The target was the ribonuclease VapC.

Target sequence: MFLLDTNVISELFRPIPNPAVLAWYDQTPKRELFLSAITVAELDQGVALLPEGRRKEGLRAAVTTLVEMDFRDRVLSFDLEAAWQYGVLVEARSRQGLSVSVNDALIAAIALSRRCVVVTRNQKDFCGVAALQIFNPFEAAESGDADGSDD

Starting minibinder: GKYEFYKFLEEYSFGLFYMLSKKLAEKASEEDKEEVEEILEKMDKVRKRLRENGTDEFDDDDEDVLDEAIDVYLEHYEILR

Backbone model:
Amino acid sequence: MFLLDTNVISELFRPIPNPAVLAWYDQTPKRELFLSAITVAELDQGVALLPEGRRKEGLRAAVTTLVEMDFRDRVLSFDLEAAWQYGVLVEARSRQGLSVSVNDALIAAIALSRRCVVVTRNQKDFCGVAALQIFNPFEAAESGDADGSDD
Amino acid sequence: GKYEFYKFLEEYSFGLFYMLSKKLAEKASEEDKEEVEEILEKMDKVRKRLRENGTDEFDDDDEDVLDEAIDVYLEHYEILR
């Protein structure tokens, strides 16, 4: 199970997505791709803050379709099991003097509870948690065989 | 961050509409499919030019294609639901 952080899913929104990210996304079975509800909230907030107009209306419709159709049944919640991982994660990071946004910590807690690989551009935002598996598709071109499809 | 993602969405949404418009073309009626495929062709030309120029910065013509793609998407997207 691959839990995409916000930066990875939003890379696909660029006019020319990073080729390694796009290739990895297209090659990975859809059943293995997940979003967190935290990422959905970030996407929704991003749309909500846009200027009123046709682009905002279009983006609202498009983000809703992406989440509710393309990721139907593959949006992971921050539930009680994830909440128990949050304290462990915060303690480990504090001991190493690492700071991360609350949202990244919530995503990491979900990934720990569900045994997901966190897919991210910014490995440093998730480091310092020994049990957390991390994959960076932006750098996968040098190690493209390690994308987790080897099951 | 939060500020970057807000500005990111304001400037970079082309890829999202491209992905979803491809799904529209797969599900559209014969009547509507031609319009969706025409906008996808225009979007393909934009992507080709941007790749050839090594940039993701839009000119005014690129912005017009994006606005047209949004309008086509808004007219038809309900079939995806």
């Amino acid at each position: 199970m691959f839990l995409l952080d916000t930066n990875v899913i939003s890379e696909l929104f660029r006019p020319i997505p990073n080729p390694a990210v796009l290739a990895w996304y297209d090659q990975t079975p859809k059943r293995e791709l997940f979003l967190s509800a935290i990422t959905v909230a970030e996407l929704d907030q991003g749309v909500a803050l846009l200027p009123e107009g046709r682009r905002k209306e279009g983006l609202r419709a498009a983000v809703t379709t992406l989440v509710e159709m393309d990721f139907r049944d593959r949006v992971l919640s921050f539930d009680l099991e994830a909440a128990w991982q949050y304290g462990v994660l915060v303690e480990a990071r504090s001991r190493q003097g690492l700071s991360v946004s609350v949202n990244d910590a919530l995503i990491a807690a979900i990934a720990l509870s569900r045994r997901c690989v966190v897919v991210t551009r910014n490995q440093k935002d998730f480091c310092g948690v020994a049990a957390l598996q991390i994959f960076n598709p932006f750098e996968a071109a040098e190690s493209g065989d390690a994308d987790g499809s080897d099951d | 961050g939060k500020y970057e993602f807000y500005k990111f969405l304001e400037e970079y949404s082309f890829g999202l509409f491209y992905m979803l418009s491809k799904k529209l073309a797969e599900k559209a009626s014969e009547e509507d499919k031609e319009e969706v495929e025409e906008i996808l062709e225009k979007m393909d030309k934009v992507r080709k030019r941007l790749r050839e120029n090594g940039t993701d910065e839009f000119d005014d013509d690129d912005e017009d294609v994006l606005d047209e793609a949004i309008d086509v998407y808004l007219e038809h997207y309900e079939i995806l639901r």

Nothing here was measured; the structures and outcomes alike are computed predictions.

## Variant 1

Following Y12D, Y73I and R81L, predicted binding was far worse than for the starting design. The binder's loop residue Tyr12 had rested on target Arg14 and Pro15, which aspartate only grazed. In helix 4, Tyr73 had covered target Ala61 and Ala62 and hydrogen-bonded to Thr65, whereas isoleucine made no lasting contact. Leucine at the C terminus gave up a salt bridge to target Glu68. Any of these losses could have contributed, and the starting design stayed.

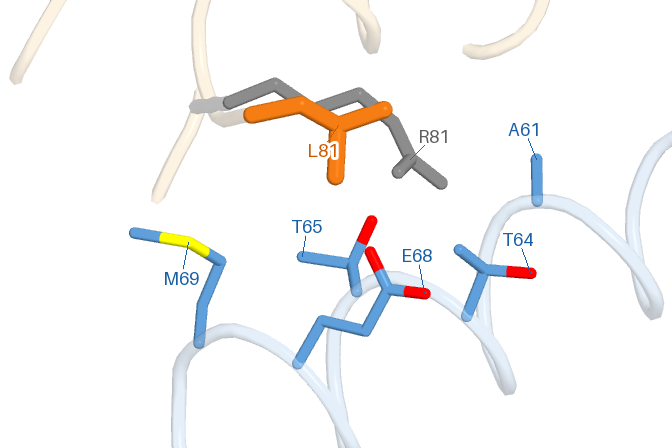
R81L near target Thr65, Glu68 and Met69, with the old side chain gray, the new one orange and target residues blue. Each close-up shows one of several predicted models, with close polar atoms joined by dashes; the discussion ignores those that don't recur across predictions.

## Variant 2

F8M, F17Y and Y73F together seemed to enhance predicted affinity over the starting design. In binder helix 2, Tyr17 kept a ring against target Gly58 and Ala62 and added hydrogen bonds to the backbone of Gly58 and Leu59. Glycine leaves a helix backbone accessible, which may suit the hydroxyl. Binder Phe73 still covered target Ala61 and Ala62 without the Thr65 hydrogen bond, while Met8 in helix 1 settled on target Phe13. No substitution was tested alone, and all three were carried forward.

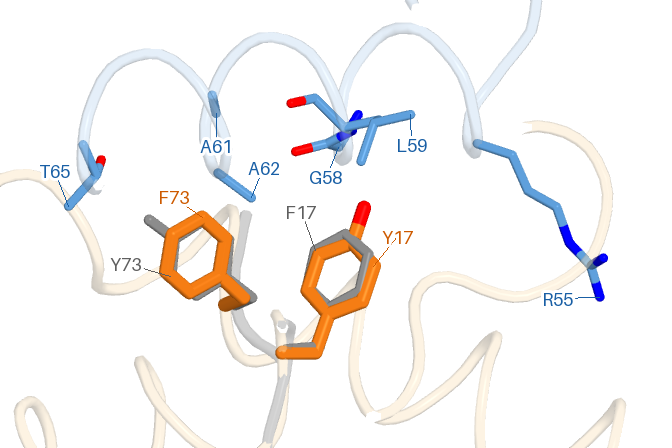
F17Y and Y73F beside target Gly58, Leu59, Ala61, Ala62 and Thr65.

## Variant 3

By the model's reckoning, the L20K, L50F and L74A variant was a far weaker binder than the best design so far. These leucines, in helices 2, 3 and 4, had lain against target Ala62 and Thr65, Ile16, and the turn from Arg54 to Gly58, respectively. The variant could not be placed reliably, so I can only suspect the added charge, extra bulk or lost packing.

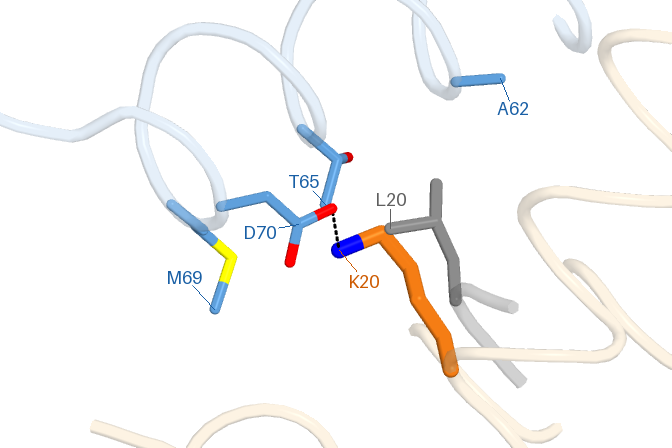
L20K with target Ala62, Thr65, Met69 and Asp70.

## Variant 4

If L16F, L50M and L74F went in, the best design so far was predicted to remain much the better binder. Leu16 in binder helix 2 had fitted among target Phe13, Ala62 and Leu66, where a rigid ring may be too large. That is tentative, since helices 3 and 4 also changed and no trustworthy arrangement of the complex emerged.

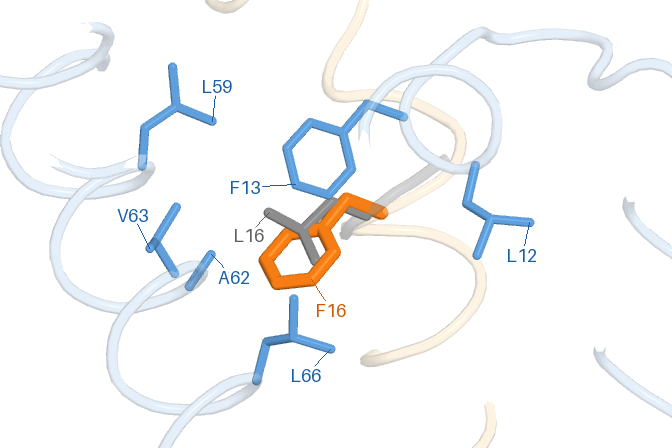
L16F among target Phe13, Ala62, Val63 and Leu66.

## Variant 5

F5M with Y12G, set against the best design so far, came out stronger in predicted binding. In binder helix 1, Met5 kept phenylalanine's contacts with target Thr6, Ser10 and Leu43 and also reached Glu42, perhaps because a flexible chain follows that surface more easily. Binder Gly12 gave up tyrosine's packing on target Pro15, but may have let its loop relax: nearby, binder Ser13 met target Phe13 and binder Leu9 regained target Val47. Either substitution could have been responsible, and both were carried forward.

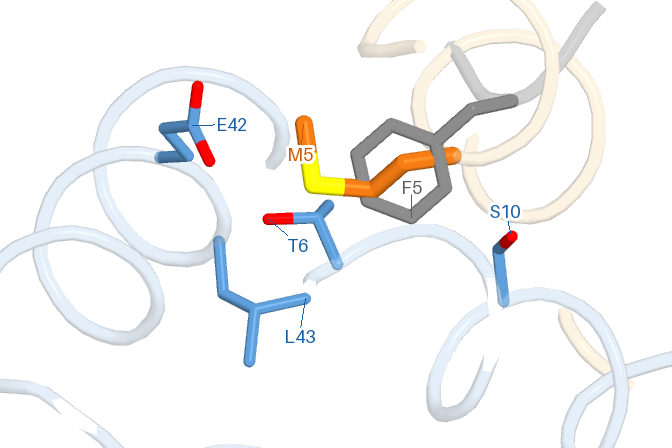
F5M against target Thr6, Ser10, Glu42 and Leu43.

## Variant 6

What K2A, Y17H and L20I did to modelled binding was weaken it. Binder Ala2 still touched target Glu42, so the larger changes lay in helix 2. There, His17 touched target Leu59 but lacked tyrosine's backbone hydrogen bonds, and Ile20 shifted from target Ala62 to Leu66 while keeping Thr65. Histidine's shorter reach was a plausible cause, though it was not isolated.

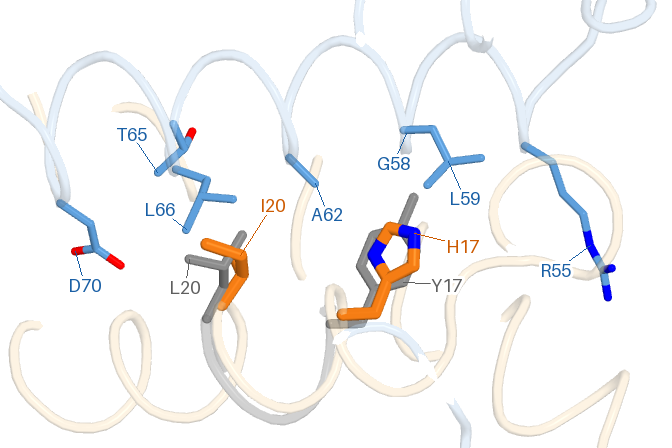
Y17H and L20I along target Gly58, Leu59, Ala62, Thr65 and Leu66.

## Variant 7

After G12I and Y17N, the target was expected to be bound far less well than by the best design so far. Ile12 in the binder loop found target Ser10 and Phe13, but Asn17 held no stable contact where tyrosine had both packed and hydrogen-bonded. Binder Met5 also came off target Thr6 and Leu43. The new loop packing apparently could not make up for these losses.

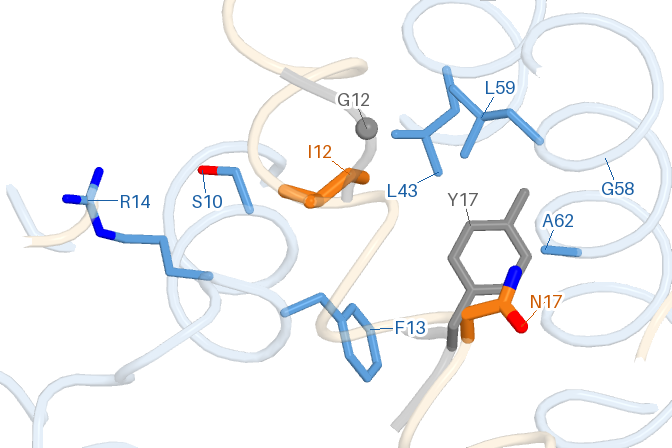
G12I and Y17N with target Ser10, Phe13, Gly58 and Leu59.

## Variant 8

L66E and I70Y appeared to diminish computed affinity sharply. Both original side chains, in binder helix 4, had leaned on target Arg55. Tyr70 still did, but Glu66 found no steady partner despite its complementary charge, and binder Glu63 lost its salt bridge to that arginine. Arginine has a long aliphatic stem, and this one may prefer nonpolar neighbours there, with acids kept for its tip.

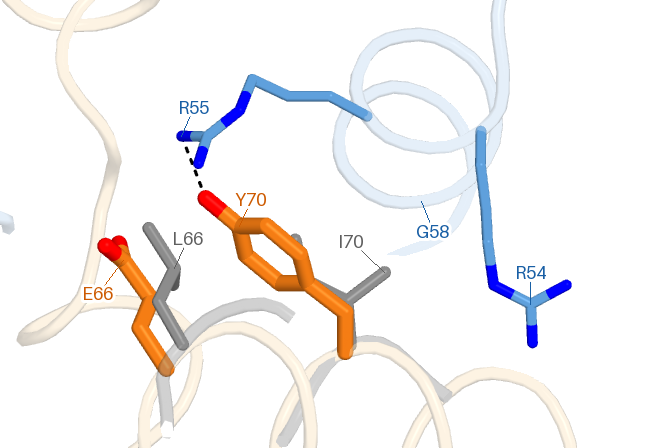
L66E and I70Y near target Arg54, Arg55 and Gly58.

## Variant 9

The model rated the L16E and Y17H variant a much weaker binder than the best design so far. Binder Glu16 stayed against target Phe13 and Ala62 and hydrogen-bonded to the Val63 backbone, but left Leu66. That bond probably did not repay the cost of putting a carboxylate in nonpolar surroundings. Binder His17 again lacked tyrosine's hydrogen bonds, touching only target Gly58.

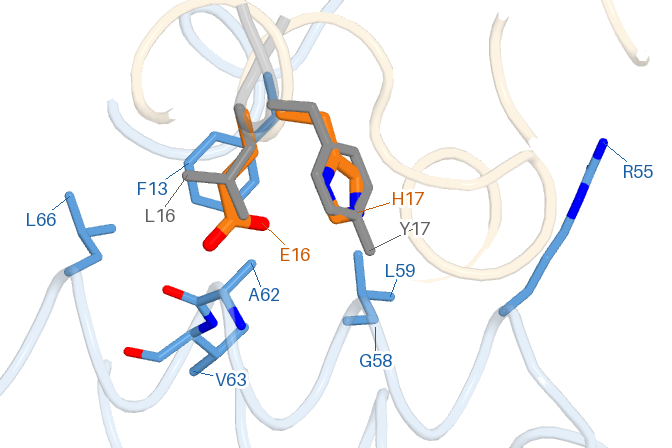
L16E and Y17H with target Phe13, Gly58, Ala62 and Val63.

## Variant 10

Had E4H, M8I and D56M been adopted, the predicted binding of the best design so far would have been roughly matched. In binder helix 1, His4 merely brushed target Asn7, while Ile8 added target Ser10 to methionine's contacts with Phe13 and Arg14. Binder loop residue 56 traded its salt bridge with target Arg14 for packing on Pro15 and Ile16. These exchanges either balanced or mattered little, and none was kept.

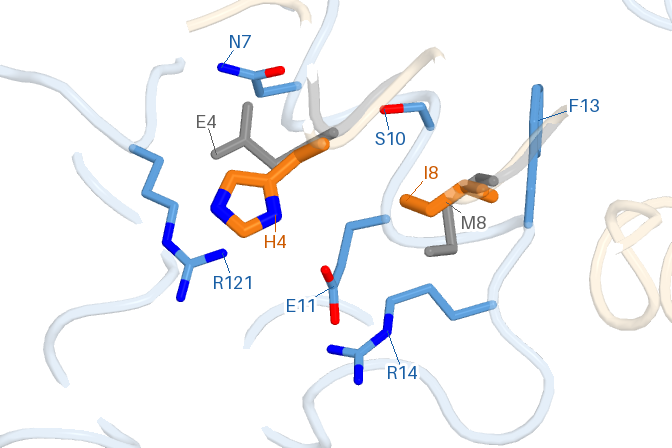
E4H and M8I near target Asn7, Ser10, Phe13 and Arg14.

## Variant 11

M8F with R81K, compared with the best design so far, gave weaker predicted binding. Phenylalanine, restored at binder position 8, touched target Phe13 but missed Arg14, and binder Lys2 came away from target Glu42. The terminal Lys81 skimmed target Met69 and Arg72 just as arginine had. The contacts pointed toward position 8, without proving it responsible.

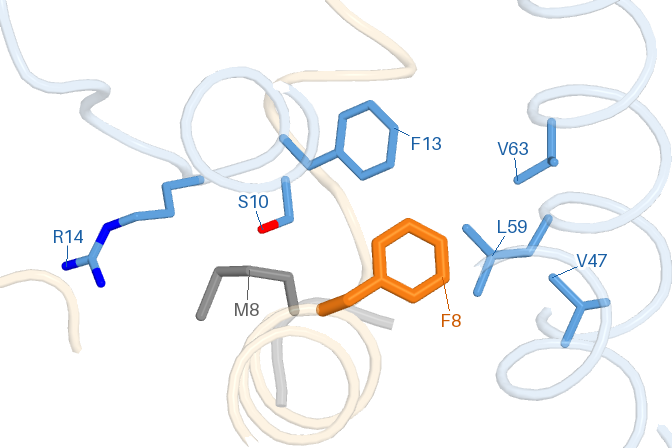
M8F beside target Ser10, Phe13 and Arg14.

## Variant 12

The computed effect of L16K and L20I was to weaken binding greatly. Binder Lys16 kept target Phe13 and formed a salt bridge with Asp70, but abandoned Ala62 and Leu66. One turn along helix 2, Ile20 held target Ala62 and lost Thr65. I would infer that the new ion pair was poor compensation for close nonpolar packing.

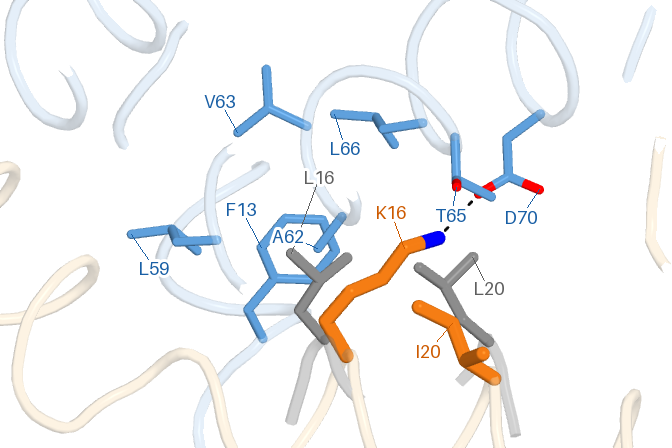
L16K and L20I with target Phe13, Ala62, Thr65, Leu66 and Asp70.

## Variant 13

Following L20T and Y77V, modelled binding fell below that of the best design so far. Both substitutions shortened binder side chains facing the same target helix. Thr20 kept target Thr65 but lost Ala62, and Val77 in helix 4 only grazed target Thr65, where tyrosine had rested on Ala61. Binder Lys23 also lost its salt bridge to target Asp70. Thinner coverage of this helix was the likely cost.

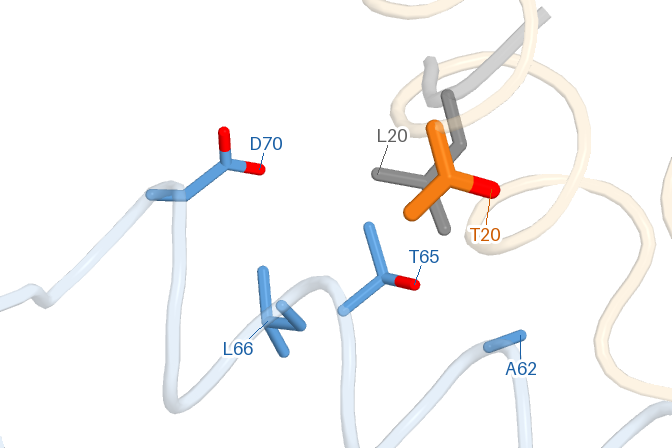
L20T facing target Ala62, Thr65, Leu66 and Asp70.

## Variant 14

L9S, M19R and K23S seemed to lower predicted affinity. Leu9 in binder helix 1 had spanned target Phe13, Gly46, Val47 and Leu59, whereas the small, polar serine touched only Leu50. In helix 2, Arg19 exchanged target Leu12 for Tyr25 and a salt bridge to Asp26, while Ser23 lost lysine's pairing with target Asp70. Uncovering the hydrophobic patch may well have outweighed the new contacts.

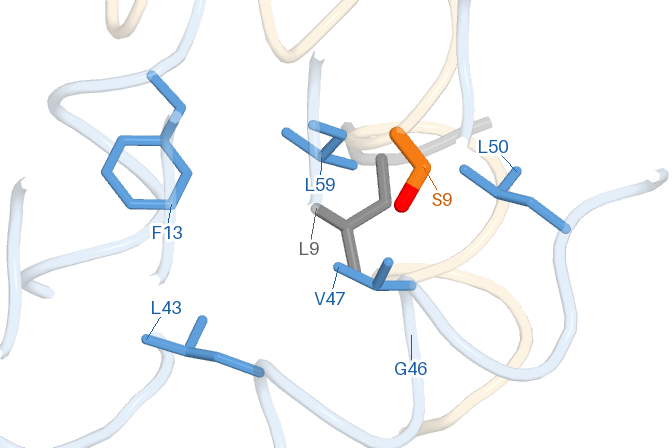
L9S among target Phe13, Gly46, Val47, Leu50 and Leu59.

## Variant 15

In the model's estimate, the L16K and L74K variant bound far more weakly than the best design so far. Its position on the target was too uncertain to read contacts from. Lys16 would have brought charge to the binder's contact with target Phe13 and Leu66, and Lys74 would have replaced a leucine lying along target Arg54, Glu57 and Gly58. Either might have disturbed the fit.

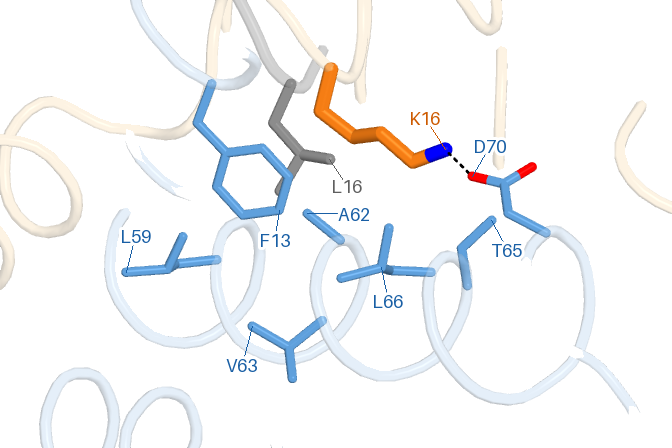
L16K with target Phe13, Ala62, Leu66 and Asp70.

## Variant 16

If L16D, F58V and L80Y were made, the best design so far was expected to stay far ahead as a binder. Again the complex had no dependable geometry. Aspartate, short and charged, was probably a poor replacement for binder Leu16. However, the binder's loop residue Phe58 had covered target Pro15, and Leu80 in helix 4 had touched target Thr65, so the cause stayed unresolved.

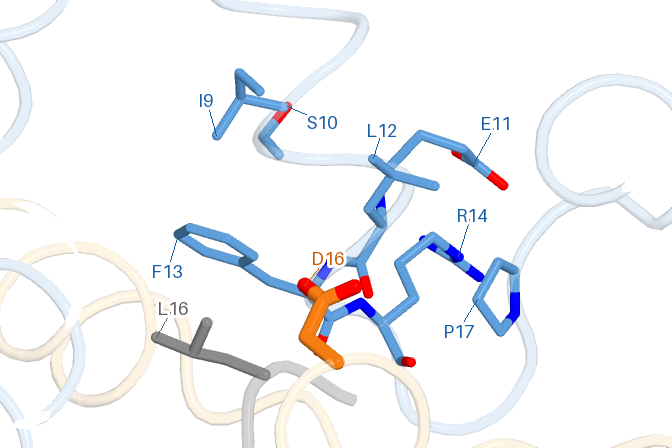
L16D, with the variant laid onto the earlier design's pose, alongside target Leu12, Phe13 and Arg14.

## Variant 17

D56E with H76Y, against the best design so far, was about equivalent in predicted binding. The longer Glu56 in the binder loop lost the salt bridge to target Arg14, while neighbouring Thr55 gained contact with target Ile16. Position 76 in helix 4 made no lasting contact before or after. As in variant 10, the salt bridge looked dispensable. Neither substitution was kept.

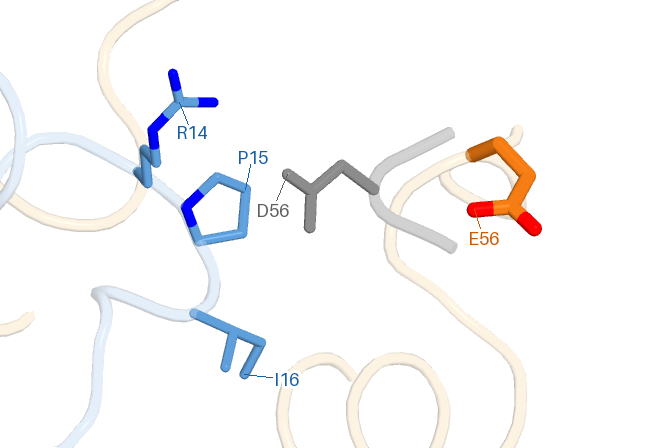
D56E beside target Arg14, Pro15 and Ile16.

## Variant 18

What E4D and R81S did to computed binding was leave it about as it was. Neither acid at position 4 in binder helix 1 engaged the target steadily, and the terminal Ser81 brushed target Met69, which arginine had also only skimmed. Both positions appeared peripheral, and the substitutions were not carried forward.

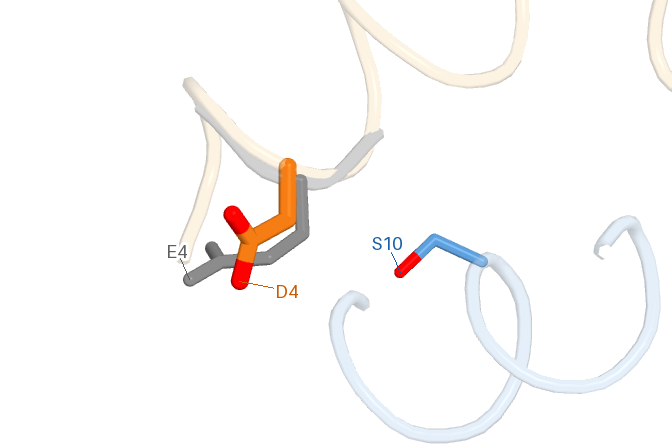
E4D with target Ser10.

## Variant 19

After M5Q, E10V and Y77V, the target was predicted to be bound far worse than by the best design so far. Binder Gln5, close to methionine in size but polar, lost its hold on target Thr6, Ser10, Glu42 and Leu43. Binder position 10 switched from target Leu50 to Arg55, and binder Val77 again missed target Ala61. The binder's Lys2, Tyr6 and Met8 also shed contacts, suggesting that helix 1 had loosened.

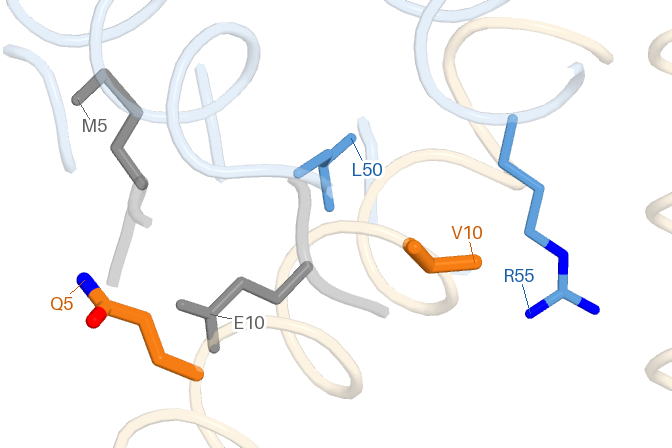
M5Q and E10V, with the old binder laid onto the new pose, alongside target Leu50 and Arg55.

## The final design

The best design overall was variant 5, carrying F5M, F8M, Y12G, F17Y and Y73F. It was predicted to bind far better than the starting design, and its interface was modelled with confidence.

Final sequence: GKYEMYKMLEEGSFGLYYMLSKKLAEKASEEDKEEVEEILEKMDKVRKRLRENGTDEFDDDDEDVLDEAIDVFLEHYEILR

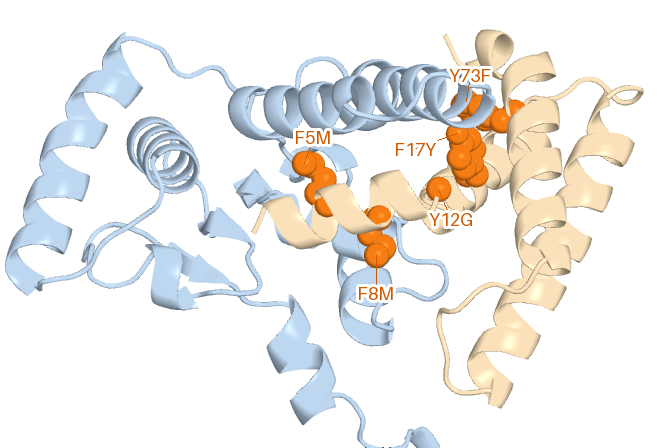
The whole final complex, with the target pale blue, the binder pale orange and the side chains that differ from the start as orange spheres.

## What this target wants

The predictions favored nonpolar side chains around target Phe13 and along the target helix from Arg54 to Leu66, although substitutions always came in groups, so each preference is an inference. On the binder, that meant methionine at 5, methionine or perhaps isoleucine at 8, leucines at 9, 16, 20 and 74, and aromatic rings at 73 and 77. They also favored glycine in the loop at 12, and tyrosine at 17, which both packed and hydrogen-bonded to the target backbone. Target Arg55 appeared best served by binder Leu66 and Ile70 for packing, with Glu63 and Asp67 supplying the opposite charge.

The clearest things to avoid were charge or a ring at binder position 16, shorter polar residues at 17, and polar replacements at 5, 9 and 20. New salt bridges did not rescue variants that had lost hydrophobic packing. Binder positions 4, 56, 76 and 81 each accepted some change with little predicted effect, and looked the safest to vary.